# Designing a nanobody for a charged β-sheet edge

How can a protein grip a β-sheet edge where charged and hydrophobic side chains lie side by side? Exposed backbone offers hydrogen bonds, but each charge that is covered loses water and needs a partner in return. This is the problem posed by the double-stranded RNA-binding domain (DRBM) of ribonuclease 3 from Bartonella bacilliformis. All structures and binding outcomes here come from computation, not experiment.

Target sequence: DAKTELQEWAHTQNGVQPQYRVIKRCGLDHDPVFVVEVSVPGFVSEVGEGGSKRHAERAAAEKILRREGM

Starting nanobody (VHH): EVQLVESGGGLVQPGGSLRLSCAASGFSISDNLMSWVRQAPGKGLEWIGRIDVEGDTDYNPSLKSLVTISRDNSKNTLYLQMNSLRAEDTATYYCARALGYGGPYYYGYMSYWGQGTTVTVSS

The predicted pose of the binder on its target:
């Protein structure tokens, strides 16, 4: 799971934790789109999208992991 | 048309409190991360804090004891409560849409800004 992998990676970097924030909600009420930011202190944040908060969080975590060579 | 209008600034004595307002139109603040930043005369921008879509707040650690961000979604209005004001809090205060995480790595994030409201802390 990308969120779990990111948590482990962040811990190895400086004992930090990833933080997730919903930065935008759009789309239709019955078909929403969530945009989530993931932040790791000391590193550039990433943004992911999904039809649920959980899906958007995973997408954001995957982007940081890919960027960092994981 | 997207608009952010800050208000509530003015002259306040040291030790005083002030609540700033940011009225939004053209979009819903409940669907967007909202931030407060300030700029003291002759200085760069300083991030104050933010409130996300779910209502969770995050603050600049150096200001956390002095400020509180809240919102009233029915009025589409964002608030900044400031307490124990000092001369160094003299600045123009701005609200903004979609400034991301407020660490030093994130100020380049795309956002829309208000015109600002000026707070002067002086005896």
């Amino acid at each position: 799971d990308a969120k779990t992998e990111l948590q482990e990676w962040a811990h190895t970097q400086n004992g930090v934790q990833p933080q997730y924030r919903v930065i935008k909600r759009c789309g239709l009420d019955h078909d929403p789109v969530f945009v989530v930011e993931v932040s790791v202190p000391g590193f550039v944040s990433e943004v992911g999208e999904g039809g649920s908060k959980r899906h958007a969080e995973r997408a954001a975590a995957e982007k940081i992991l890919r960027r960092e060579g994981m | 048309e997207v608009q952010l209008v800050e208000s509530g600034g003015g002259l306040v004595q040291p030790g005083g409190s002030l609540r700033l307002s940011c009225a939004a139109s053209g979009f819903s603040i409940s669907d967007n991360l909202m931030s407060w930043v300030r700029q003291a005369p002759g200085k760069g921008l300083e991030w104050i804090g933010r409130i996300d879509v779910e209502g969770d707040t995050d603050y600049n650690p150096s200001l956390k004891s002095l400020v509180t961000i809240s919102r009233d979604n029915s009025k589409n209005t964002l608030y900044l409560q400031m307490n124990s004001l000092r001369a160094e809090d003299t600045a123009t205060y701005y609200c903004a849409r979609a400034l991301g995480y407020g660490g030093p790595y994130y100020y380049g994030y795309m956002s829309y800004w208000g015109q600002g409201t000026t707070v002067t802390v002086s005896s």

Numbering runs sequentially along each chain, without an antibody scheme. Target residues are labelled as such, and all others belong to the nanobody, whose binding loops are CDR1, CDR2 and CDR3. Each candidate is made from and compared with the reference, the best design so far.

## The loops along the target strand

The first candidate, N32D with Y101G, is predicted to be strongly deleterious. In the reference, N32 of CDR1 grazes target I23 and K24, while Y101 of CDR3 makes a backbone hydrogen bond to target E37. The mutant has no reliable pose. Glycine could still form that bond, but its flexibility may loosen the loop.

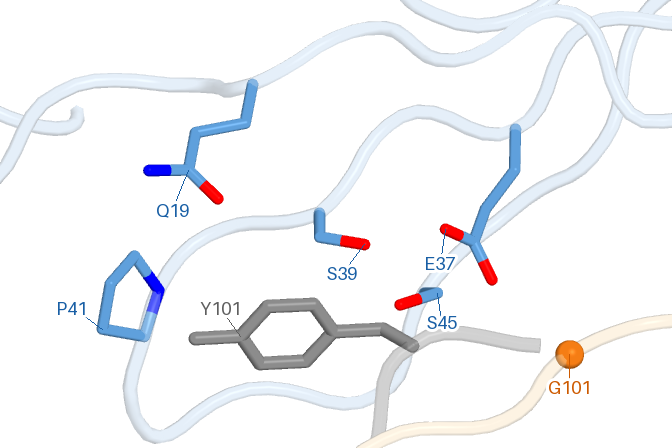
Y101G is overlaid on the reference pose near target E37, S39 and S45, with the old residue gray, the new one orange and the target blue. The close-ups each come from a single predicted structure, whose polar contacts are dashed; the text counts only contacts that most of the models share.

L33H with Y106F is predicted to weaken binding. L33 in CDR1 pairs backbone to backbone with target I23 and rests against its side chain, and Y106 in CDR3 lies against target S45. Histidine may fit beside isoleucine less well, and phenylalanine lacks tyrosine's hydroxyl, but the new complex is too uncertain to say which matters.

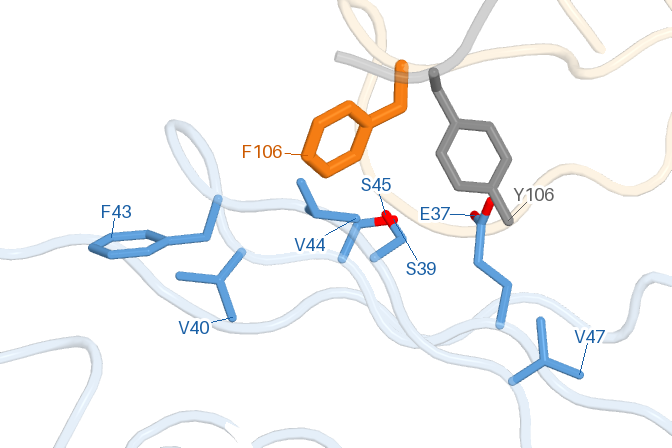
Y106F is overlaid on the reference pose near target V44, S45 and V47.

Combining N32E and Y106L is predicted to weaken binding greatly. Glutamate puts a charge where N32 only brushes the target, and leucine removes the ring lying against target S45. No dependable pose emerges. Both acids tried at position 32 accompany large losses, though each comes with the removal of a CDR3 ring.

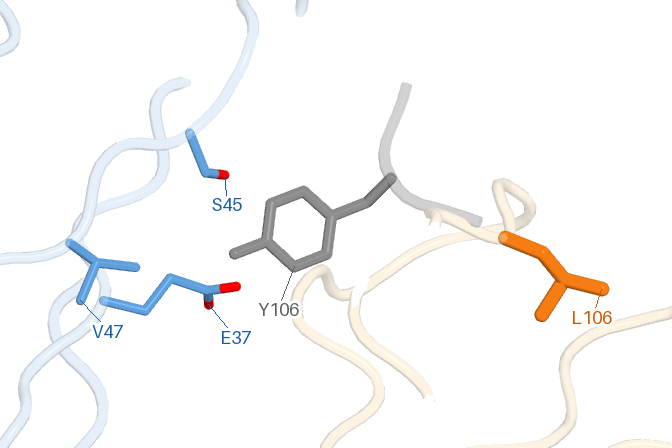
Y106L is placed on the reference pose beside target E37, S45 and V47.

D52N with Y109Q is predicted to be highly deleterious. D52 in CDR2 sits against target R21, and Y109 in CDR3 skims target I23 and V47. The new contacts cannot be assigned. Asparagine keeps aspartate's shape without its charge, so lost attraction to the arginine is one plausible cause.

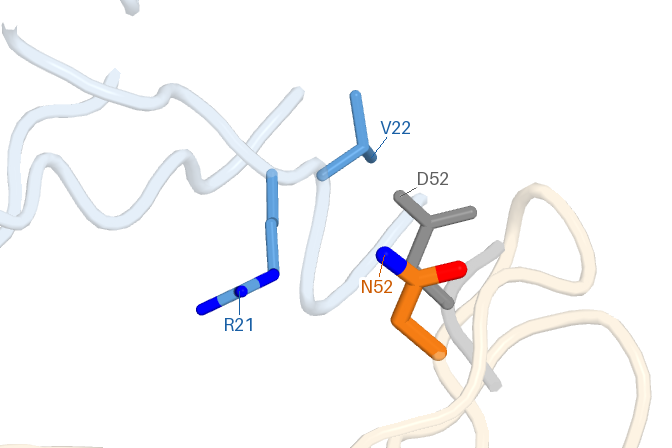
D52N is shown with target R21 and V22.

The pair L33K and D52R is predicted to weaken binding sharply. A hydrophobic neighbor of target I23 and an acidic neighbor of target R21 both become cations. The model finds no convincing arrangement, but repulsion from this already basic strand is a reasonable inference.

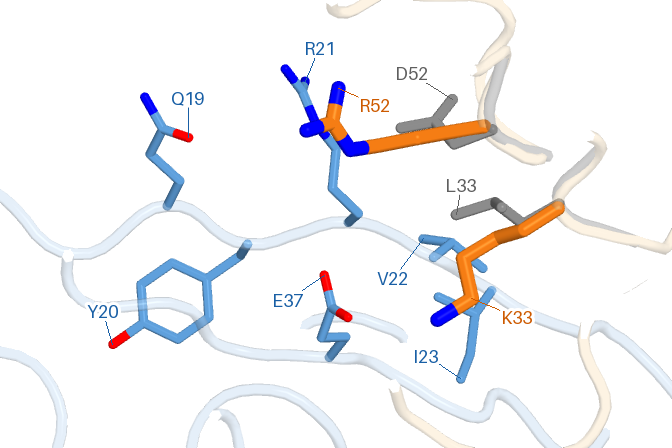
D52R and L33K are overlaid on the reference pose near target R21, V22 and I23.

S30E with L33E is predicted to be beneficial. In CDR1, S30 scarcely reaches target R25, whereas E30 forms a salt bridge with it. E33 retains the backbone pairing and packing with target I23 and adds a salt bridge to target R21, although it approaches the like charge of target E37. Elsewhere, D56 gains a backbone hydrogen bond to target R21, and Y101 settles against target V47. Charge complementarity probably explains the gain, and both mutations enter the reference.

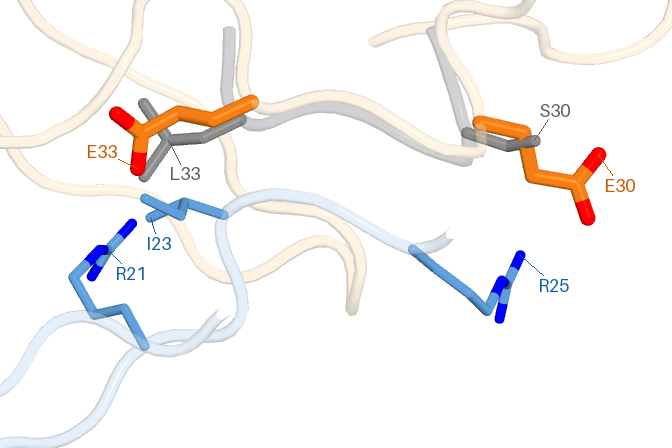
L33E and S30E appear with target R21, I23 and R25.

Together, D31F and V53W are predicted to be strongly deleterious. D31 in CDR1 holds target R25 through both backbone pairing and a salt bridge. V53 in CDR2 pairs with the backbone of target V22 and nestles along the strand from there to target R25. The mutant cannot be placed reliably. It loses an acid, and its large rings may keep the backbones apart.

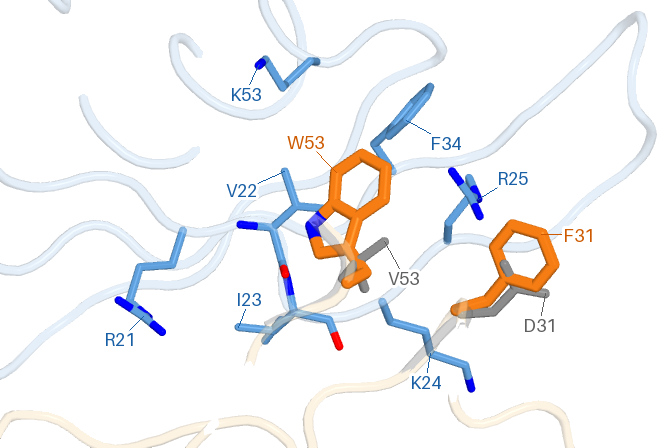
V53W and D31F are laid onto the reference pose along target R21 through R25.

E33V with G102Q is predicted to weaken binding substantially. Valine cannot keep the salt bridge to target R21, and glutamine adds bulk where G102 of CDR3 passes lightly over target E37, V44 and S45. Crowding is possible, although there is no trustworthy pose to confirm it.

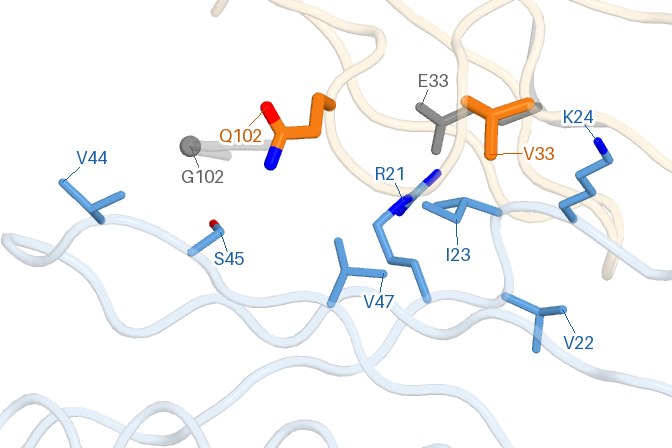
G102Q and E33V are overlaid on the reference pose near target R21, I23, V44 and S45.

## Around target R21 and E37

The CDR2 mutations R50H and D58E are predicted to be highly deleterious. R50 forms a salt bridge with target E37 while lying against the like-charged target R21, which D58 only just reaches. The mutant's placement is uncertain. Histidine, shorter and mostly uncharged, would probably give up the bridge.

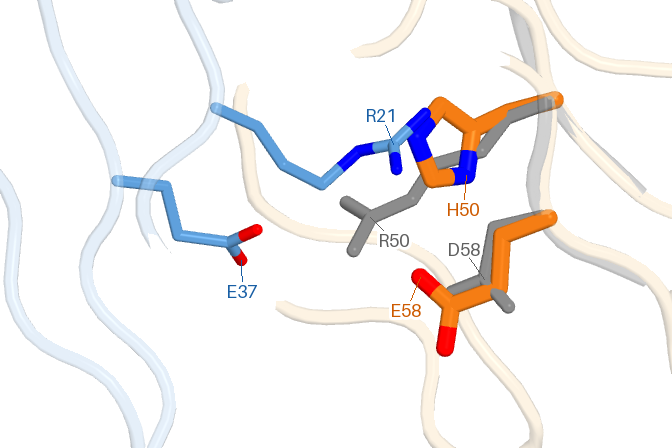
R50H and D58E are set on the reference pose with target R21 and E37.

D56Y with A98G is predicted to be neutral. In CDR2, Y56 packs against target R21 in place of aspartate's backbone hydrogen bond, while position 98 in CDR3 has no lasting target contact either way. The pose shifts: D58 gains a salt bridge to target R21, but Y101 loses its packing on target V47 and G103 its backbone hydrogen bond to target E37. These changes may cancel, and the reference stands.

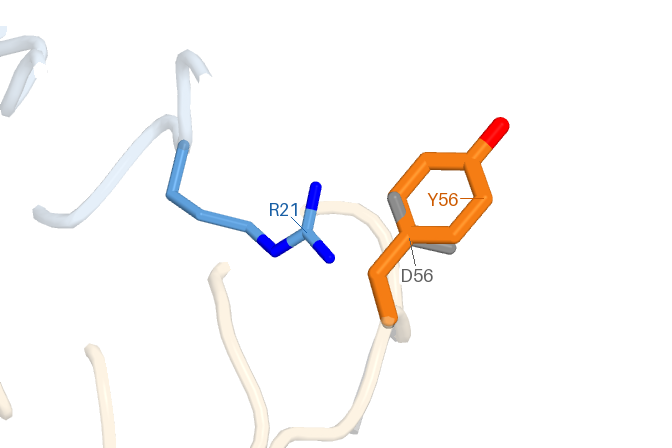
D56Y is shown beside target R21.

A candidate carrying D58I and G100H is predicted to weaken binding greatly. Isoleucine removes an acid near target R21. Histidine inserts a ring where G100 of CDR3 grazes target I23, E37 and V47. Room may be scarce there, but the mutant yields no clear structure to check.

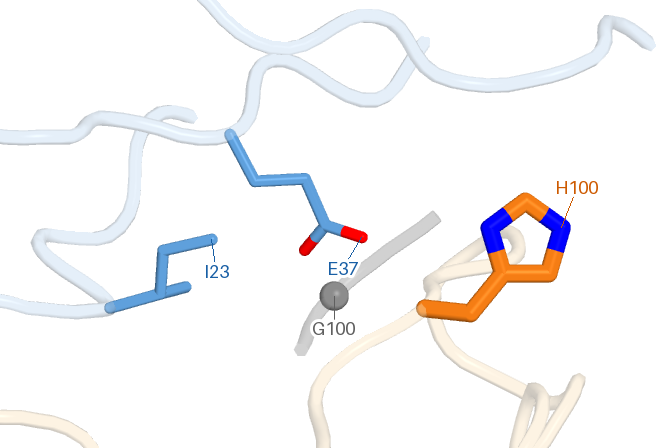
G100H is overlaid on the reference pose near target I23 and E37.

D31S with D56Y is predicted to be deleterious. S31 preserves the backbone pairing with target R25 but loses the salt bridge. Y56 gives up the hydrogen bond to target R21 and this time hardly meets that residue. The likely lesson is that the charge at position 31 adds something beyond backbone pairing, though this pair does not isolate it.

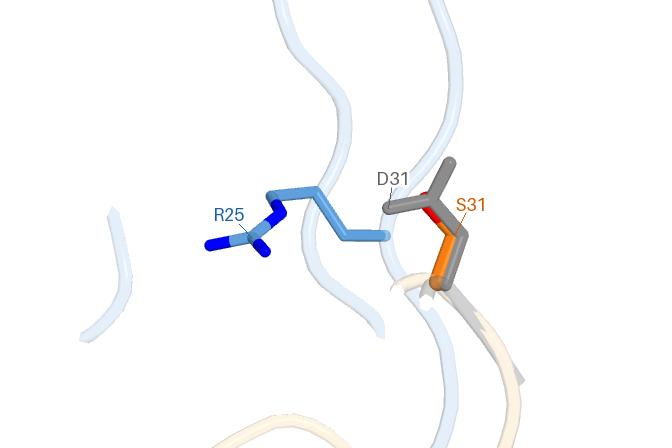
D31S is shown beside target R25.

In CDR3, G100I with Y101F is predicted to weaken binding severely. Phenylalanine keeps the ring that Y101 rests on target V47, while isoleucine adds a branched side chain near target I23 and E37. The resulting pose is unreliable. Both replacements of G100 accompany large losses, suggesting a need for glycine's small size or backbone freedom.

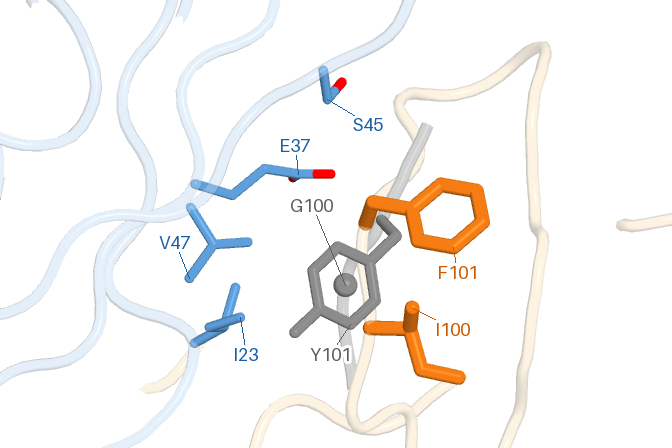
Y101F and G100I appear with target I23, E37, S45 and V47.

E33L with D56Y is predicted to strengthen binding greatly. The restored leucine keeps the backbone pairing and packing with target I23, surrendering the salt bridge to target R21 but removing a like charge near target E37. Y56 lies against target R21. As the pose shifts, D58 takes up a salt bridge to that arginine, D52 trades its own for a hydrogen bond to the backbone of target V22, and G103 loses its bond to target E37.

Both mutations are carried forward. Plausibly, target R21 still has a counter-charge and gains a ring suited to its flat guanidinium group, while repulsion is relieved. D56Y also appears in a neutral and a deleterious candidate, so the credit belongs to the combination.

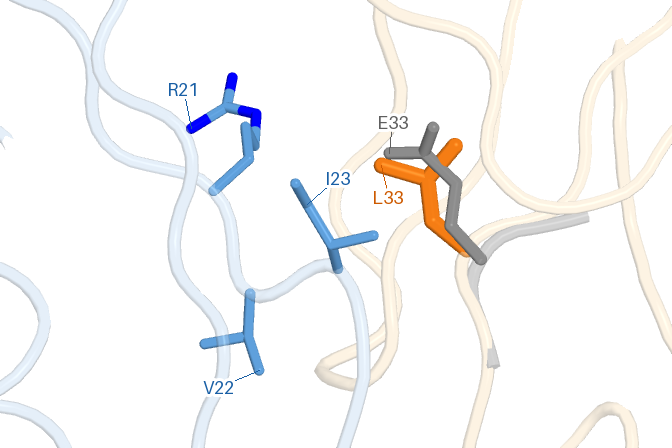
E33L is shown with target R21, V22 and I23.

## The base of CDR3

A98G with L99I is predicted to be beneficial, and this candidate becomes the reference. Neither position touches the target consistently, before or after, so the contacts do not explain the gain. An indirect effect on the shape of the loop is possible.

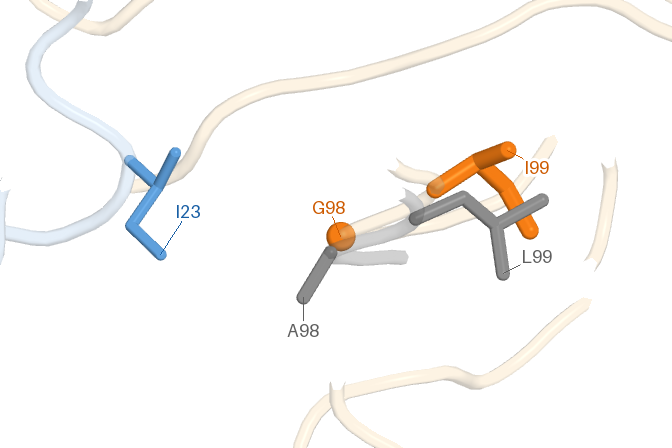
A98G and L99I are shown with target I23.

## CDR2 and its neighbors

N32G with E54Y is predicted to be strongly deleterious. E54 in CDR2 lies against target V22 and K53 and forms a salt bridge with the lysine, which tyrosine cannot reproduce. Glycine may also loosen CDR1 beside target I23 and K24. With no settled pose for the mutant, both explanations remain tentative.

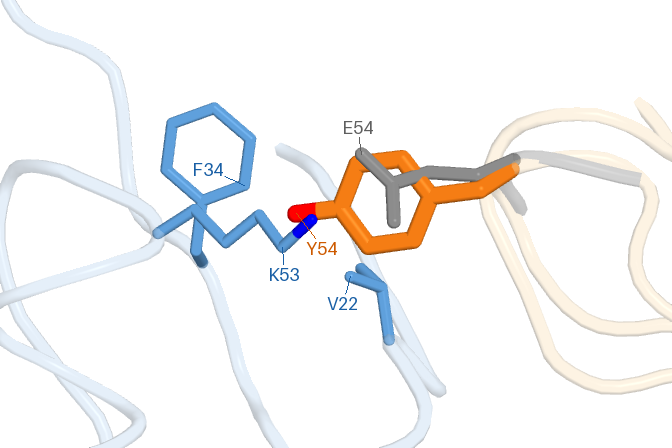
E54Y is overlaid on the reference pose near target V22, F34 and K53.

Introducing R50T and Y56Q is predicted to weaken binding greatly. T50 replaces a like-charge encounter with a hydrogen bond to target R21, but loses the salt bridge to target E37. Q56 merely brushes target Y20 and R21, and Y107 in CDR3 loses its packing on target I23. New contacts, from L33 to target R21 and from the G102 backbone to target E37, apparently fail to compensate.

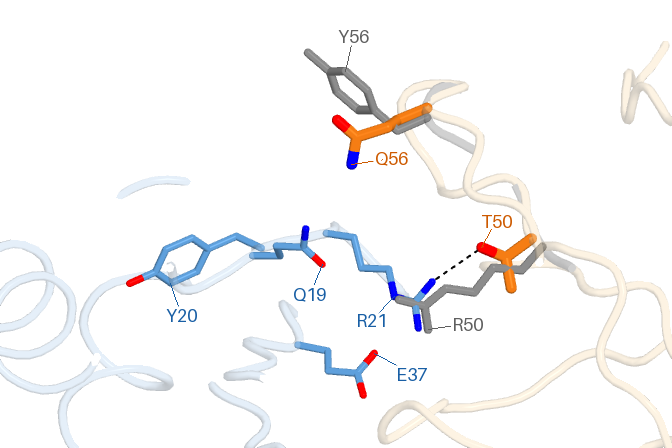
R50T and Y56Q appear with target Y20, R21 and E37.

R50Y with V53W is predicted to be highly deleterious. Tyrosine removes the positive partner of target E37, and tryptophan brings bulk to the backbone pairing at target V22. As with the earlier V53W candidate, no credible pose results, which is consistent with limited room along the strand.

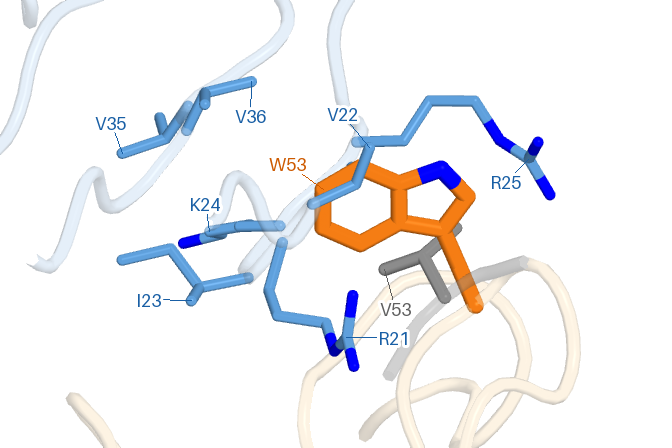
V53W is laid onto the reference pose along target R21 through R25.

## What this target wants from a binder

The best design carries S30E, D56Y, A98G and L99I, and is predicted to bind much more strongly than the starting nanobody, with a confidently modelled interface.

Final sequence: EVQLVESGGGLVQPGGSLRLSCAASGFSIEDNLMSWVRQAPGKGLEWIGRIDVEGYTDYNPSLKSLVTISRDNSKNTLYLQMNSLRAEDTATYYCARGIGYGGPYYYGYMSYWGQGTTVTVSS

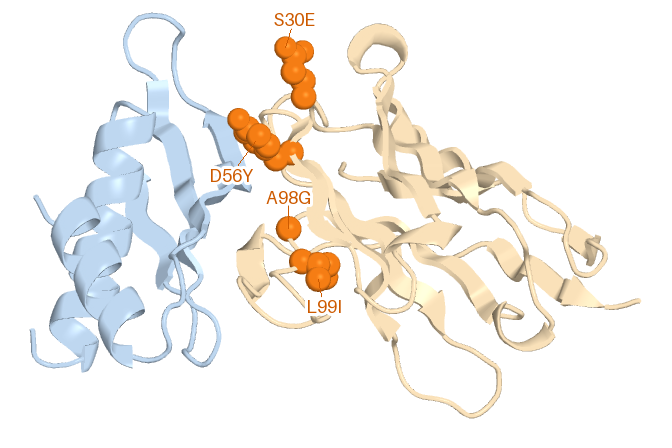
The final complex shows the target in pale blue and the nanobody in pale orange, with side chains that differ from the start as orange spheres.

The predictions favor a binder that follows the exposed strand, with the backbones of D31, L33 and V53 pairing with target R25, I23 and V22, respectively. Aliphatic side chains of modest size suit positions 33 and 53 in the best design. Around them, acids answer the target's bases: E30 and D31 at target R25, E54 at target K53, and D52 and D58 at target R21, where the Y56 ring also packs. R50 supplies the positive partner for target E37.

CDR3 covers the adjoining surface. The Y101 backbone and Y107 hydrogen-bond to target E37, the aromatic Y107 lies over target I23 and V47, and M110 adds hydrophobic contact with target I23.

The predictions disfavor cations at 33 and 52, tryptophan at 53, larger residues at glycines 100 and 102, replacement of N32 or the CDR3 tyrosines tested, and loss of the charges at 31, 50, 52, 54 or 58. Because the mutations come in pairs, each single-position rule is an inference. Overall, the predictions favor salt bridges that suit their whole neighborhood and leave the backbones room to meet.